# Reading a nanobody interface on a dienelactone hydrolase family protein

A histidine on one of the target's helices offers a ring to lie against and a partner for hydrogen bonding. Around it are hydrophobic side chains and, in the helix and a nearby loop, charged arginines. The target is a dienelactone hydrolase family protein from Nocardiaceae, and the binder is a 125-residue nanobody.

Target sequence: MTTPLTTVPAEGAVRGGIVVLQEAFGITDHIVDVCNRFAAAGWTAVAPHLFHRKGDPILAYDDLETALRLVHSLVGTELDEDVDAALASLASAGIEAQNTAVVGYCMGGSVAFHTAVRRSLGAAITYYGGGITNGRFGYPAMVDEVAELQTPWLGHFGDIDKGIPVDQVEALRAATDSTRTDTAIDRYATADHGFNCNDRPAVFNEAASALAWTRTFDWMEGHRPQQ

Starting nanobody: DVQLVESGGGLVNPGGSLRLSCAASGRTLSEYPTGWFRQAPGKEREFVVAILPGDITLDAVSLEGRFTISRDNAKNTVYLQINSLRPEDTAVYYCASADYDPWWFYDDPNEYDYWGQGTLVTVSS

The predicted pose of the binder on its target:
């Protein structure tokens, strides 16, 4: 089956492309807004529909039971196929791999890290993606893959995220000594899981979100080939 | 110091029902994930059902909804209700508690940090 893609072309001169990987609720208005913000900054954004094999639902944020069951059903090799379809779409539009980034949120953050391991791109960014000390979706734990990173990787993690303890984040930081690939990890003392999602007032953290956006754009631009 | 003690196991006829208890000390169970697992003779430990913070419950689909978890916060106790018992439900049943939310790995015993000693359920054949 062909992976459905949501594509938002870059505004103005094309700086590059970015694959945007969803959280556990589908291609929500928030994920589309993320795509729009990258596009407004000159990055053609492509979001593969990671739930397309399960009816491509968009879930209410309080439907946690359905979201958890759906995410638990995901298979890493199928997720990789979907990411590769998004990457192929950017390549077909003439965007070279070194001008391509991947960013992911929650479950998508875990997939973005694994994509940085298996692909050589300009940049990869994880927002609150688990799987640091235990693998997810059939992927190895991040600490076991970091030596194999092929793409410069930036992680954003909230300190009050009960699903991603600070000691796991610091273990990942320590493990980055094993790679020559550029890495950085930013921690946000008052931020919870989902802190970038302005459609979720209970977890949205305006200060952390604003700083993470700035760091993400700086990371992407800093790893573009220069002329 | 976290201690989990299962009770309520025993011999039961097919088609019957049984309620297991998991009493905790050293931890307030409403603040942490709690899971039930079982191990039949000669088999790997298998996920039955979990309750996560926020009272989200998640069960093994293969068990056809016959296993229900609940929690009594006043008693700091989690229960497993087992209905329509079958001989293949014969196993030692374990309660487990995790230090942090396993999220979509709620069925992986490696995500759980504290375990009870188990209670035996025998369904006569």

Every structure and every change in binding here comes from computation, not experiment. Numbering runs sequentially along each chain, without an antibody numbering scheme.

Initially, the binder's CDR2 loop lies along target L64, E65, L68 and R69, while CDR3 reaches the histidine, H72, and the loops bearing N134, R136 and P165. All substitutions are in the binder, and each trial is compared with the parent, the best design so far.

## Trial 1

Does binding survive L58G and N110Y intact? Binder L58 rests against target L68 and R69, while N110 only grazes target N134.

Result: No, predicted binding weakens. The variant has no reliable pose. Glycine removes a hydrophobic side chain and tyrosine adds bulk at the rim, and either could be responsible.

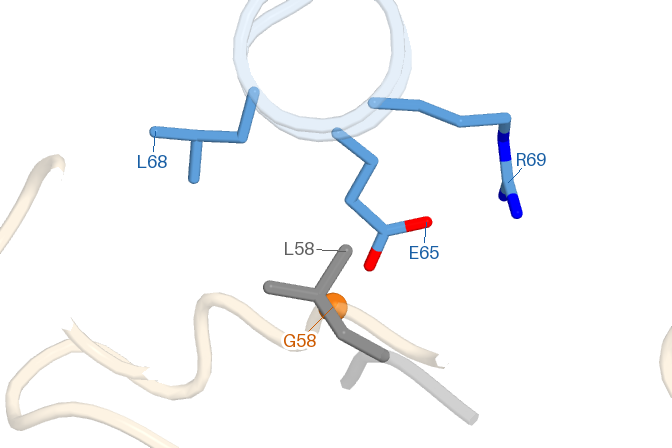
L58G near target E65, L68 and R69, with the old side chain gray, the new one orange and target residues blue. In every panel, a dashed line is a polar contact in that particular model; the text goes by what most predictions agree on, which may be fewer bonds.

## Trial 2

Does D55T damage binding to the target? Binder D55, in CDR2, makes no consistent contact with it.

Result: It does; predicted binding suffers. No convincing pose emerges. The contacts do not explain this, though aspartate may help shape the loop.

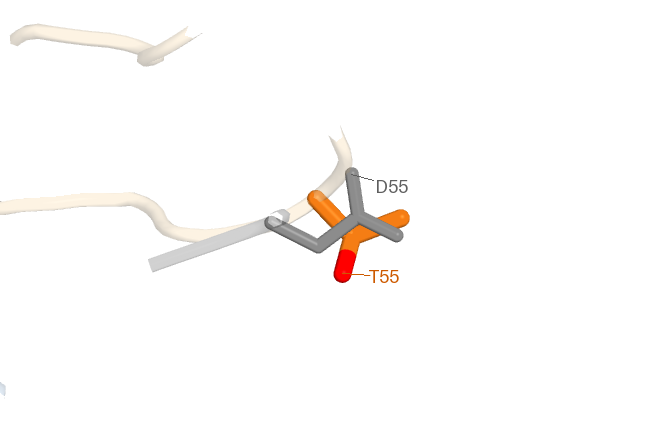
D55T, with no target residue close enough to be drawn.

## Trial 3

Does P53L help or harm binding? Binder P53, also in CDR2, has no stable partner on the target.

Result: It helps greatly in the prediction, and this design becomes the parent. L53 merely brushes target K162, but CDR3 changes too. Binder D101 gains a backbone-to-backbone hydrogen bond with K162, W103 meets target H193, and E111 forms a salt bridge with target R136, although W104 loses contact with that arginine. Replacing the rigid proline may let both loops settle more favorably.

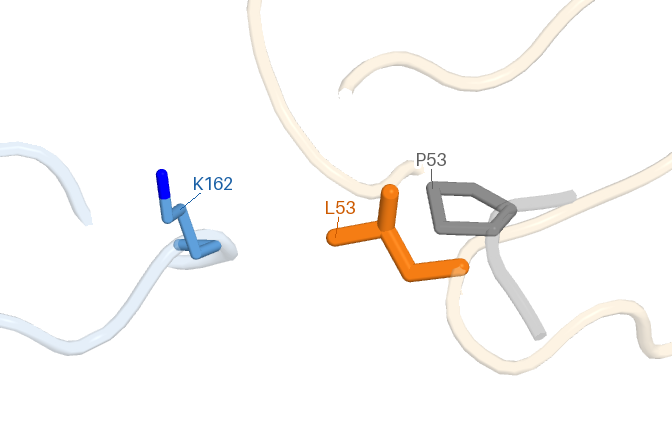
P53L beside target K162.

## Trial 4

Does W104L compromise recognition of the target? Binder W104 spreads across target L68, V71, H72, C106, M107 and F137.

Result: Yes, predicted recognition is compromised. Leucine touches V71, R136 and F137. Binder F105 gains target N134 and G135, but the W103 contact with H193 and the E111 salt bridge disappear. In this parent, the smaller side chain probably covers too little of the hydrophobic patch.

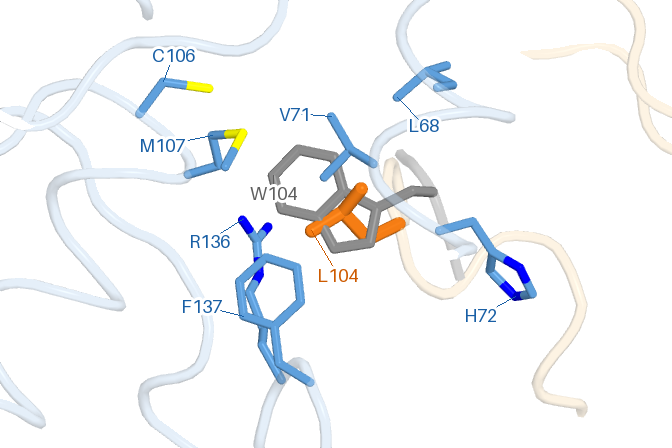
W104L among target L68, V71, H72, C106, M107, R136 and F137.

## Trial 5

How do I56M and Y106D affect the thermodynamic favorability of binding? Binder I56 contacts target L64 and E65, and Y106 lies against target L68 and H72.

Result: Predicted favorability falls sharply. M56 reaches L64 and L68, while D106 scarcely meets H72. Binder W104 also loses target M107, and E111 its hydrogen bond to target N134. Losing the aromatic cover at 106 is a plausible cause, though methionine may contribute.

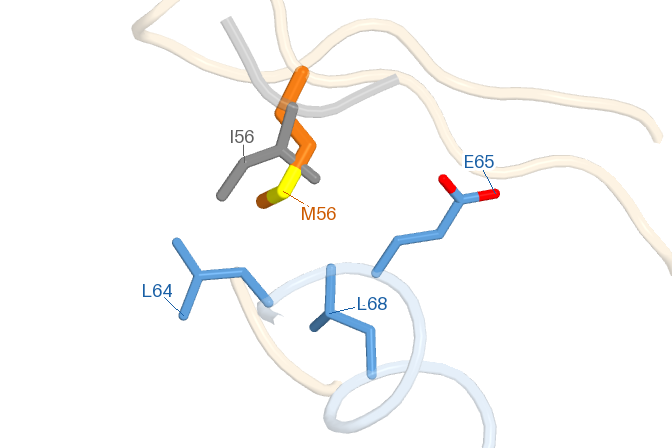
I56M beside target L64, E65 and L68.

## Trial 6

Does binding survive Y100H intact? Binder Y100 sits against target P165.

Result: Yes, predicted binding is about the same, and the parent stays. Histidine keeps the P165 contact. Aromatic rings pair well with proline, and the smaller ring seems sufficient.

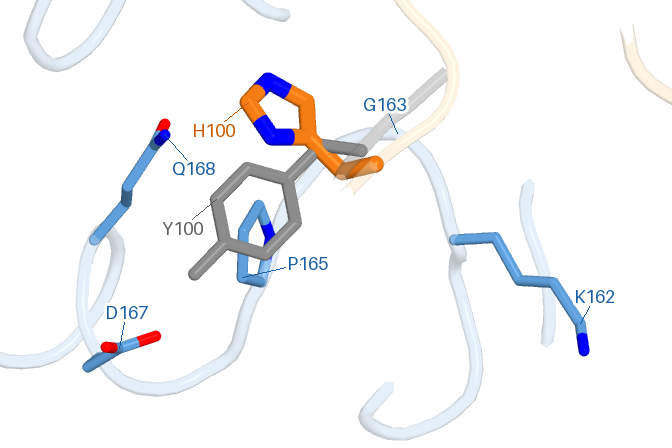
Y100H near target K162, G163, P165, D167 and Q168.

## Trial 7

Do W104F and D107L damage binding? Binder W104 covers the patch around target V71, and D107 lies against target H72 and hydrogen-bonds to it.

Result: They do; predicted binding suffers badly. The variant cannot be placed with confidence. Leucine cannot make the side-chain hydrogen bond and phenylalanine offers less surface than tryptophan, but their effects are not separated.

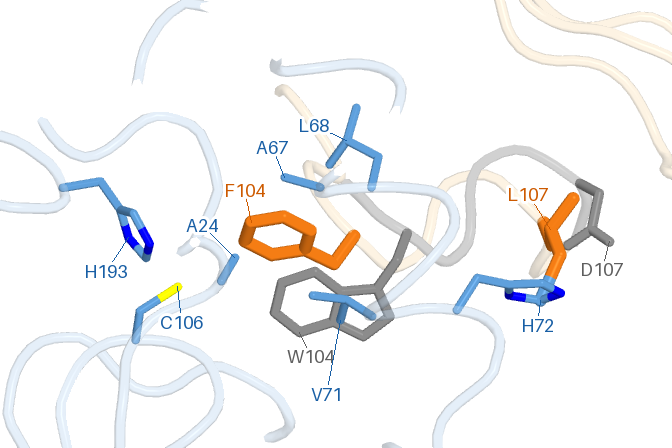
W104F and D107L amid target A24, A67, L68, V71, H72, C106 and H193.

## Trial 8

Do L53V, L58R, F105D and Y106S together help or harm? Binder L53 brushes target K162, L58 contacts E65, L68 and R69, F105 meets R136, and Y106 covers L68 and H72.

Result: They harm predicted binding severely. No dependable pose remains. Arginine at 58 may repel target R69, and serine removes the ring at 106, but no single substitution can be blamed.

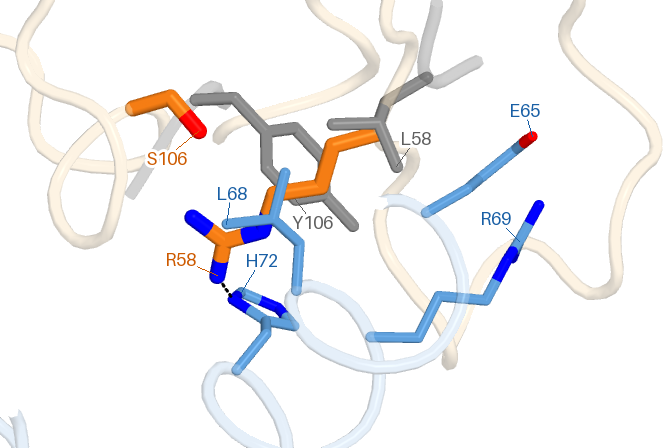
L58R and Y106S near target E65, L68, R69 and H72.

## Trial 9

Does Y100D compromise recognition? The parent's Y100 rests its ring on target P165.

Result: Yes, predicted recognition is heavily compromised. D100 finds no lasting contact. Binder W104 regains target R136 but loses H72, W103 leaves H193, and the D101 backbone bond to K162 breaks. Since histidine is tolerated here, the likely problem is trading a ring for a short, negative side chain near target D167.

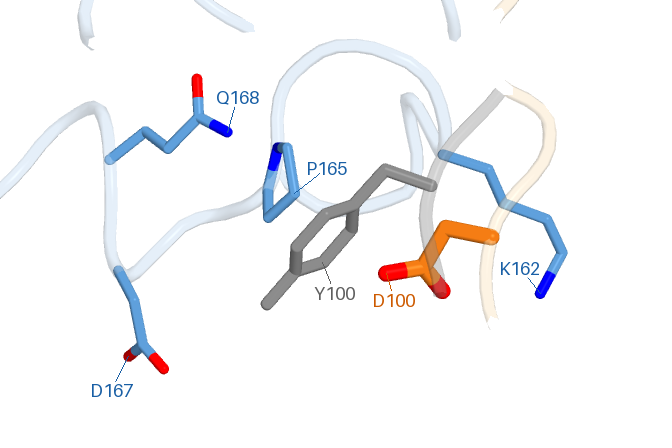
Y100D near target K162, P165, D167 and Q168.

## Trial 10

How do W104L and E111H affect the favorability of binding? Binder W104 occupies the hydrophobic patch, while E111 hydrogen-bonds to target N134 and pairs with R136.

Result: Predicted favorability drops steeply. The pose shifts, with L104 touching target L68, V71 and R136, and H111 bonding to the backbone of target G163. The binder's links from D101 to K162 and W103 to H193 vanish. W104L alone costs less, so losing glutamate's polar partnerships probably adds to the damage.

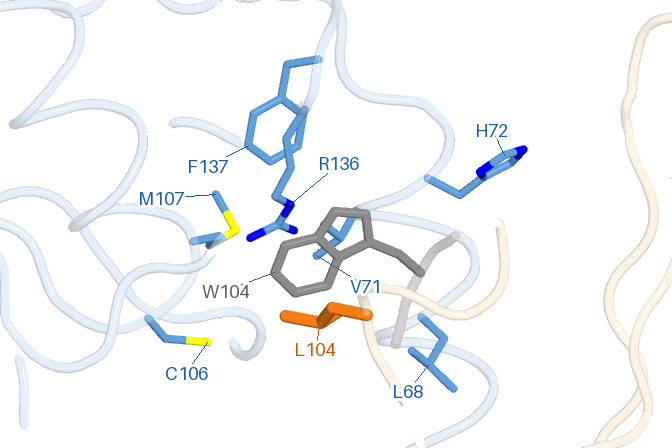
W104L among target L68, V71, H72, C106, M107, R136 and F137.

## Trial 11

Does binding survive Y100K and Y106S intact? These binder tyrosines contact target P165 and the target's L68 and H72, respectively.

Result: No, predicted binding weakens greatly. The model finds no trustworthy arrangement. Removing rings from both places plausibly leaves too little flat surface against the target, though each one's share is unknown.

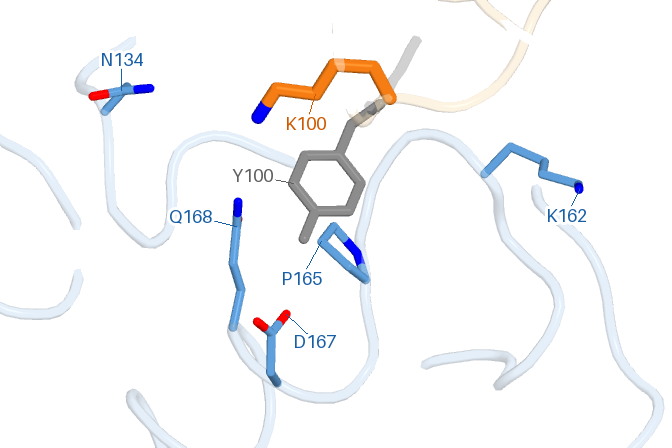
Y100K, overlaid on the parent's pose, near target N134, K162, P165, D167 and Q168.

## Trial 12

Do Y100H and D101Q damage binding? Binder Y100 contacts target P165, and D101 bonds backbone to backbone with target K162.

Result: They don't; predicted binding improves, giving a new parent. H100 keeps P165, and Q101 retains the backbone bond while also lying against K162. Binder I56 gains target L68, though E111 loses its salt bridge. Because Y100H alone is roughly neutral, glutamine probably supplies the gain, perhaps through its longer reach along the lysine.

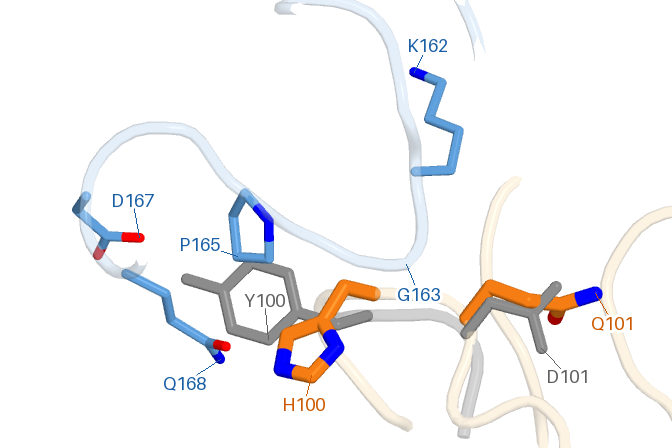
Y100H and D101Q near target K162, G163, P165, D167 and Q168.

## Trial 13

Do T57K, W104L, F105G and Y106W help or harm? Binder T57 skims target E65 and R69, W104 covers the patch around V71, F105 contacts G131 and R136, and Y106 meets L68 and H72.

Result: They help in the prediction, and all pass into the new parent. K57 remains peripheral, L104 touches target V71, R136 and F137, G105 has no regular partner, and W106 rests on H72. Binder W103 gains target G163, while L58 loses L68. W104L is unfavorable alone in an earlier parent, so context evidently matters. Glycine may let the loop adjust, but the contacts leave the gain unexplained.

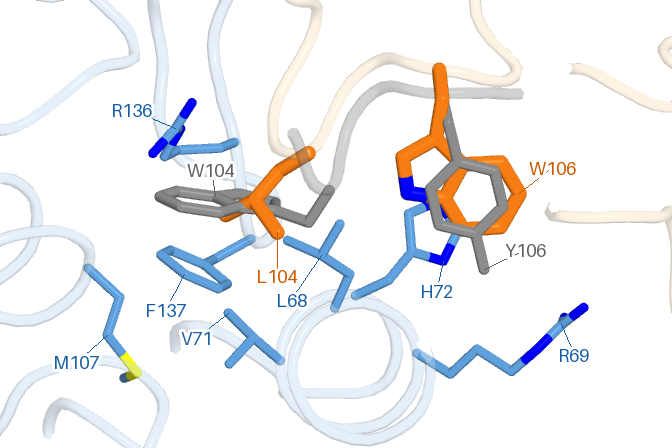
W104L and Y106W amid target L68, R69, V71, H72, M107, R136 and F137.

## Trial 14

Do K57I and L58E compromise recognition? Binder K57 only skirts target E65 and R69, while L58 presses against both.

Result: Yes, predicted recognition is badly compromised. No credible pose is found. Glutamate might pair with R69, but it also brings negative charge near E65 and removes hydrophobic surface. K57I may share the blame.

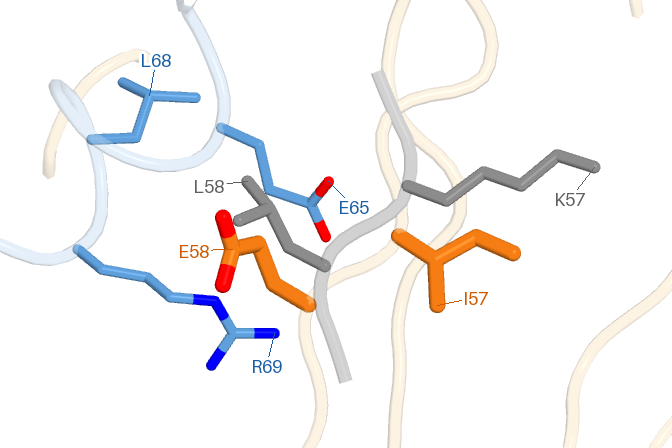
K57I and L58E beside target E65, L68 and R69.

## Trial 15

How do L104W and D113T affect the favorability of binding? Binder L104 touches target V71, R136 and F137, and D113 has no steady partner.

Result: Predicted favorability is essentially unaffected, so the parent stays. T113 also stays clear of the target, and W104 contacts only R136. Tryptophan does not recover its earlier broad footprint, suggesting that the altered loop presents this position differently.

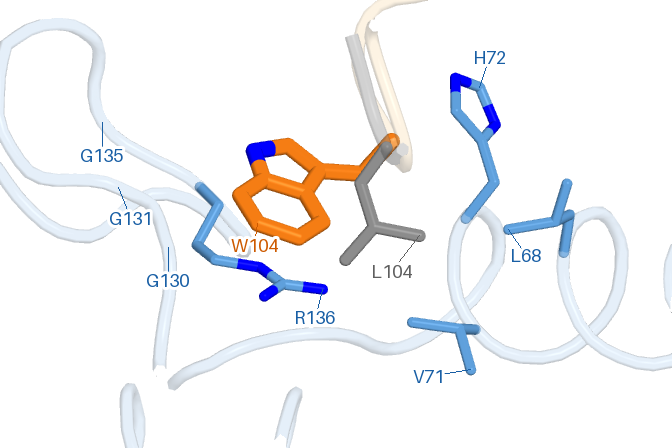
L104W near target L68, V71, H72, G130, G131, G135 and R136.

## Trial 16

Does binding survive L104D and W106Y intact? Binder L104 contacts target V71, R136 and F137, while W106 lies on target H72.

Result: Yes, and predicted binding improves, so both are kept. D104 touches V71 and H72 and forms a salt bridge with R136. Y106 covers L68 as well as H72, and binder L58 regains L68, although W103 loses target G163. Charge pairing and better cover of the helix could both contribute, since neither substitution is tried alone.

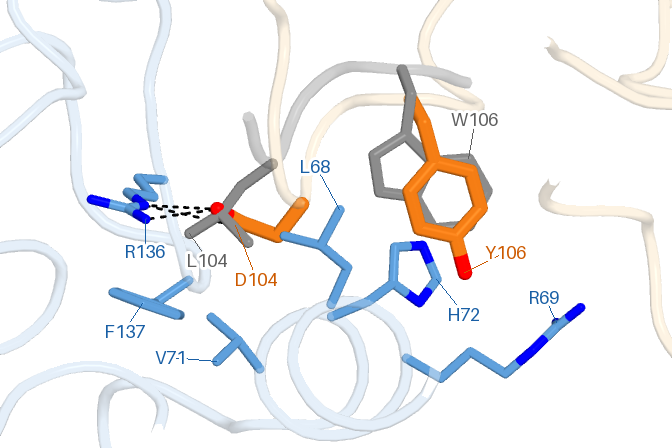
L104D and W106Y amid target L68, R69, V71, H72, R136 and F137.

## What the target wants from a binder

The best design is that of trial 16, carrying P53L, T57K, Y100H, D101Q, W104D and F105G. Its modelled interface is confident, and its predicted binding is far better than at the start.

Final nanobody: DVQLVESGGGLVNPGGSLRLSCAASGRTLSEYPTGWFRQAPGKEREFVVAILLGDIKLDAVSLEGRFTISRDNAKNTVYLQINSLRPEDTAVYYCASADHQPWDGYDDPNEYDYWGQGTLVTVSS

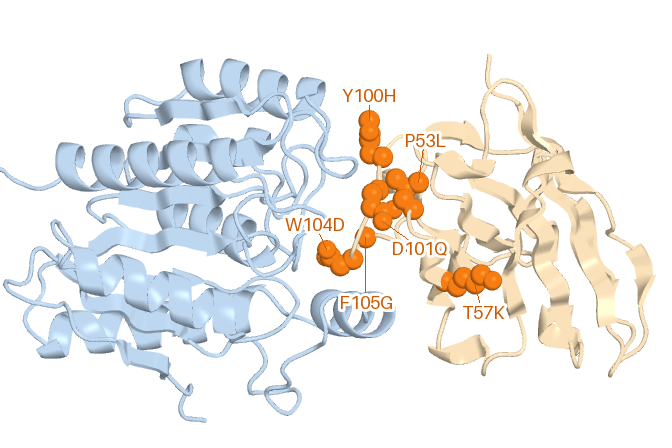
The final complex, with the target pale blue, the binder pale orange and side chains that differ from the start as orange spheres.

The predictions favor hydrophobic cover over the target's helix around L68, supplied by binder I56, L58, W103 and an aromatic residue at 106. Polar partners surround it: binder D59 pairs with target R69, D107 with H72, and E111 with N134.

At target P165, they favor a ring at binder position 100, either tyrosine or histidine. Beside target K162, they favor leucine over proline at 53, and probably glutamine at 101. Position 104 depends on its surroundings: tryptophan beats leucine in the earlier loop, whereas the later loop, with G105, accommodates an aspartate facing target R136.

The predictions disfavor aspartate at 100 and threonine at 55, even though D55 makes no steady contact. Designs that replace L58, D107 or E111, or put a small polar residue at 106, also fare poorly, but always with other substitutions present, so those warnings are less certain.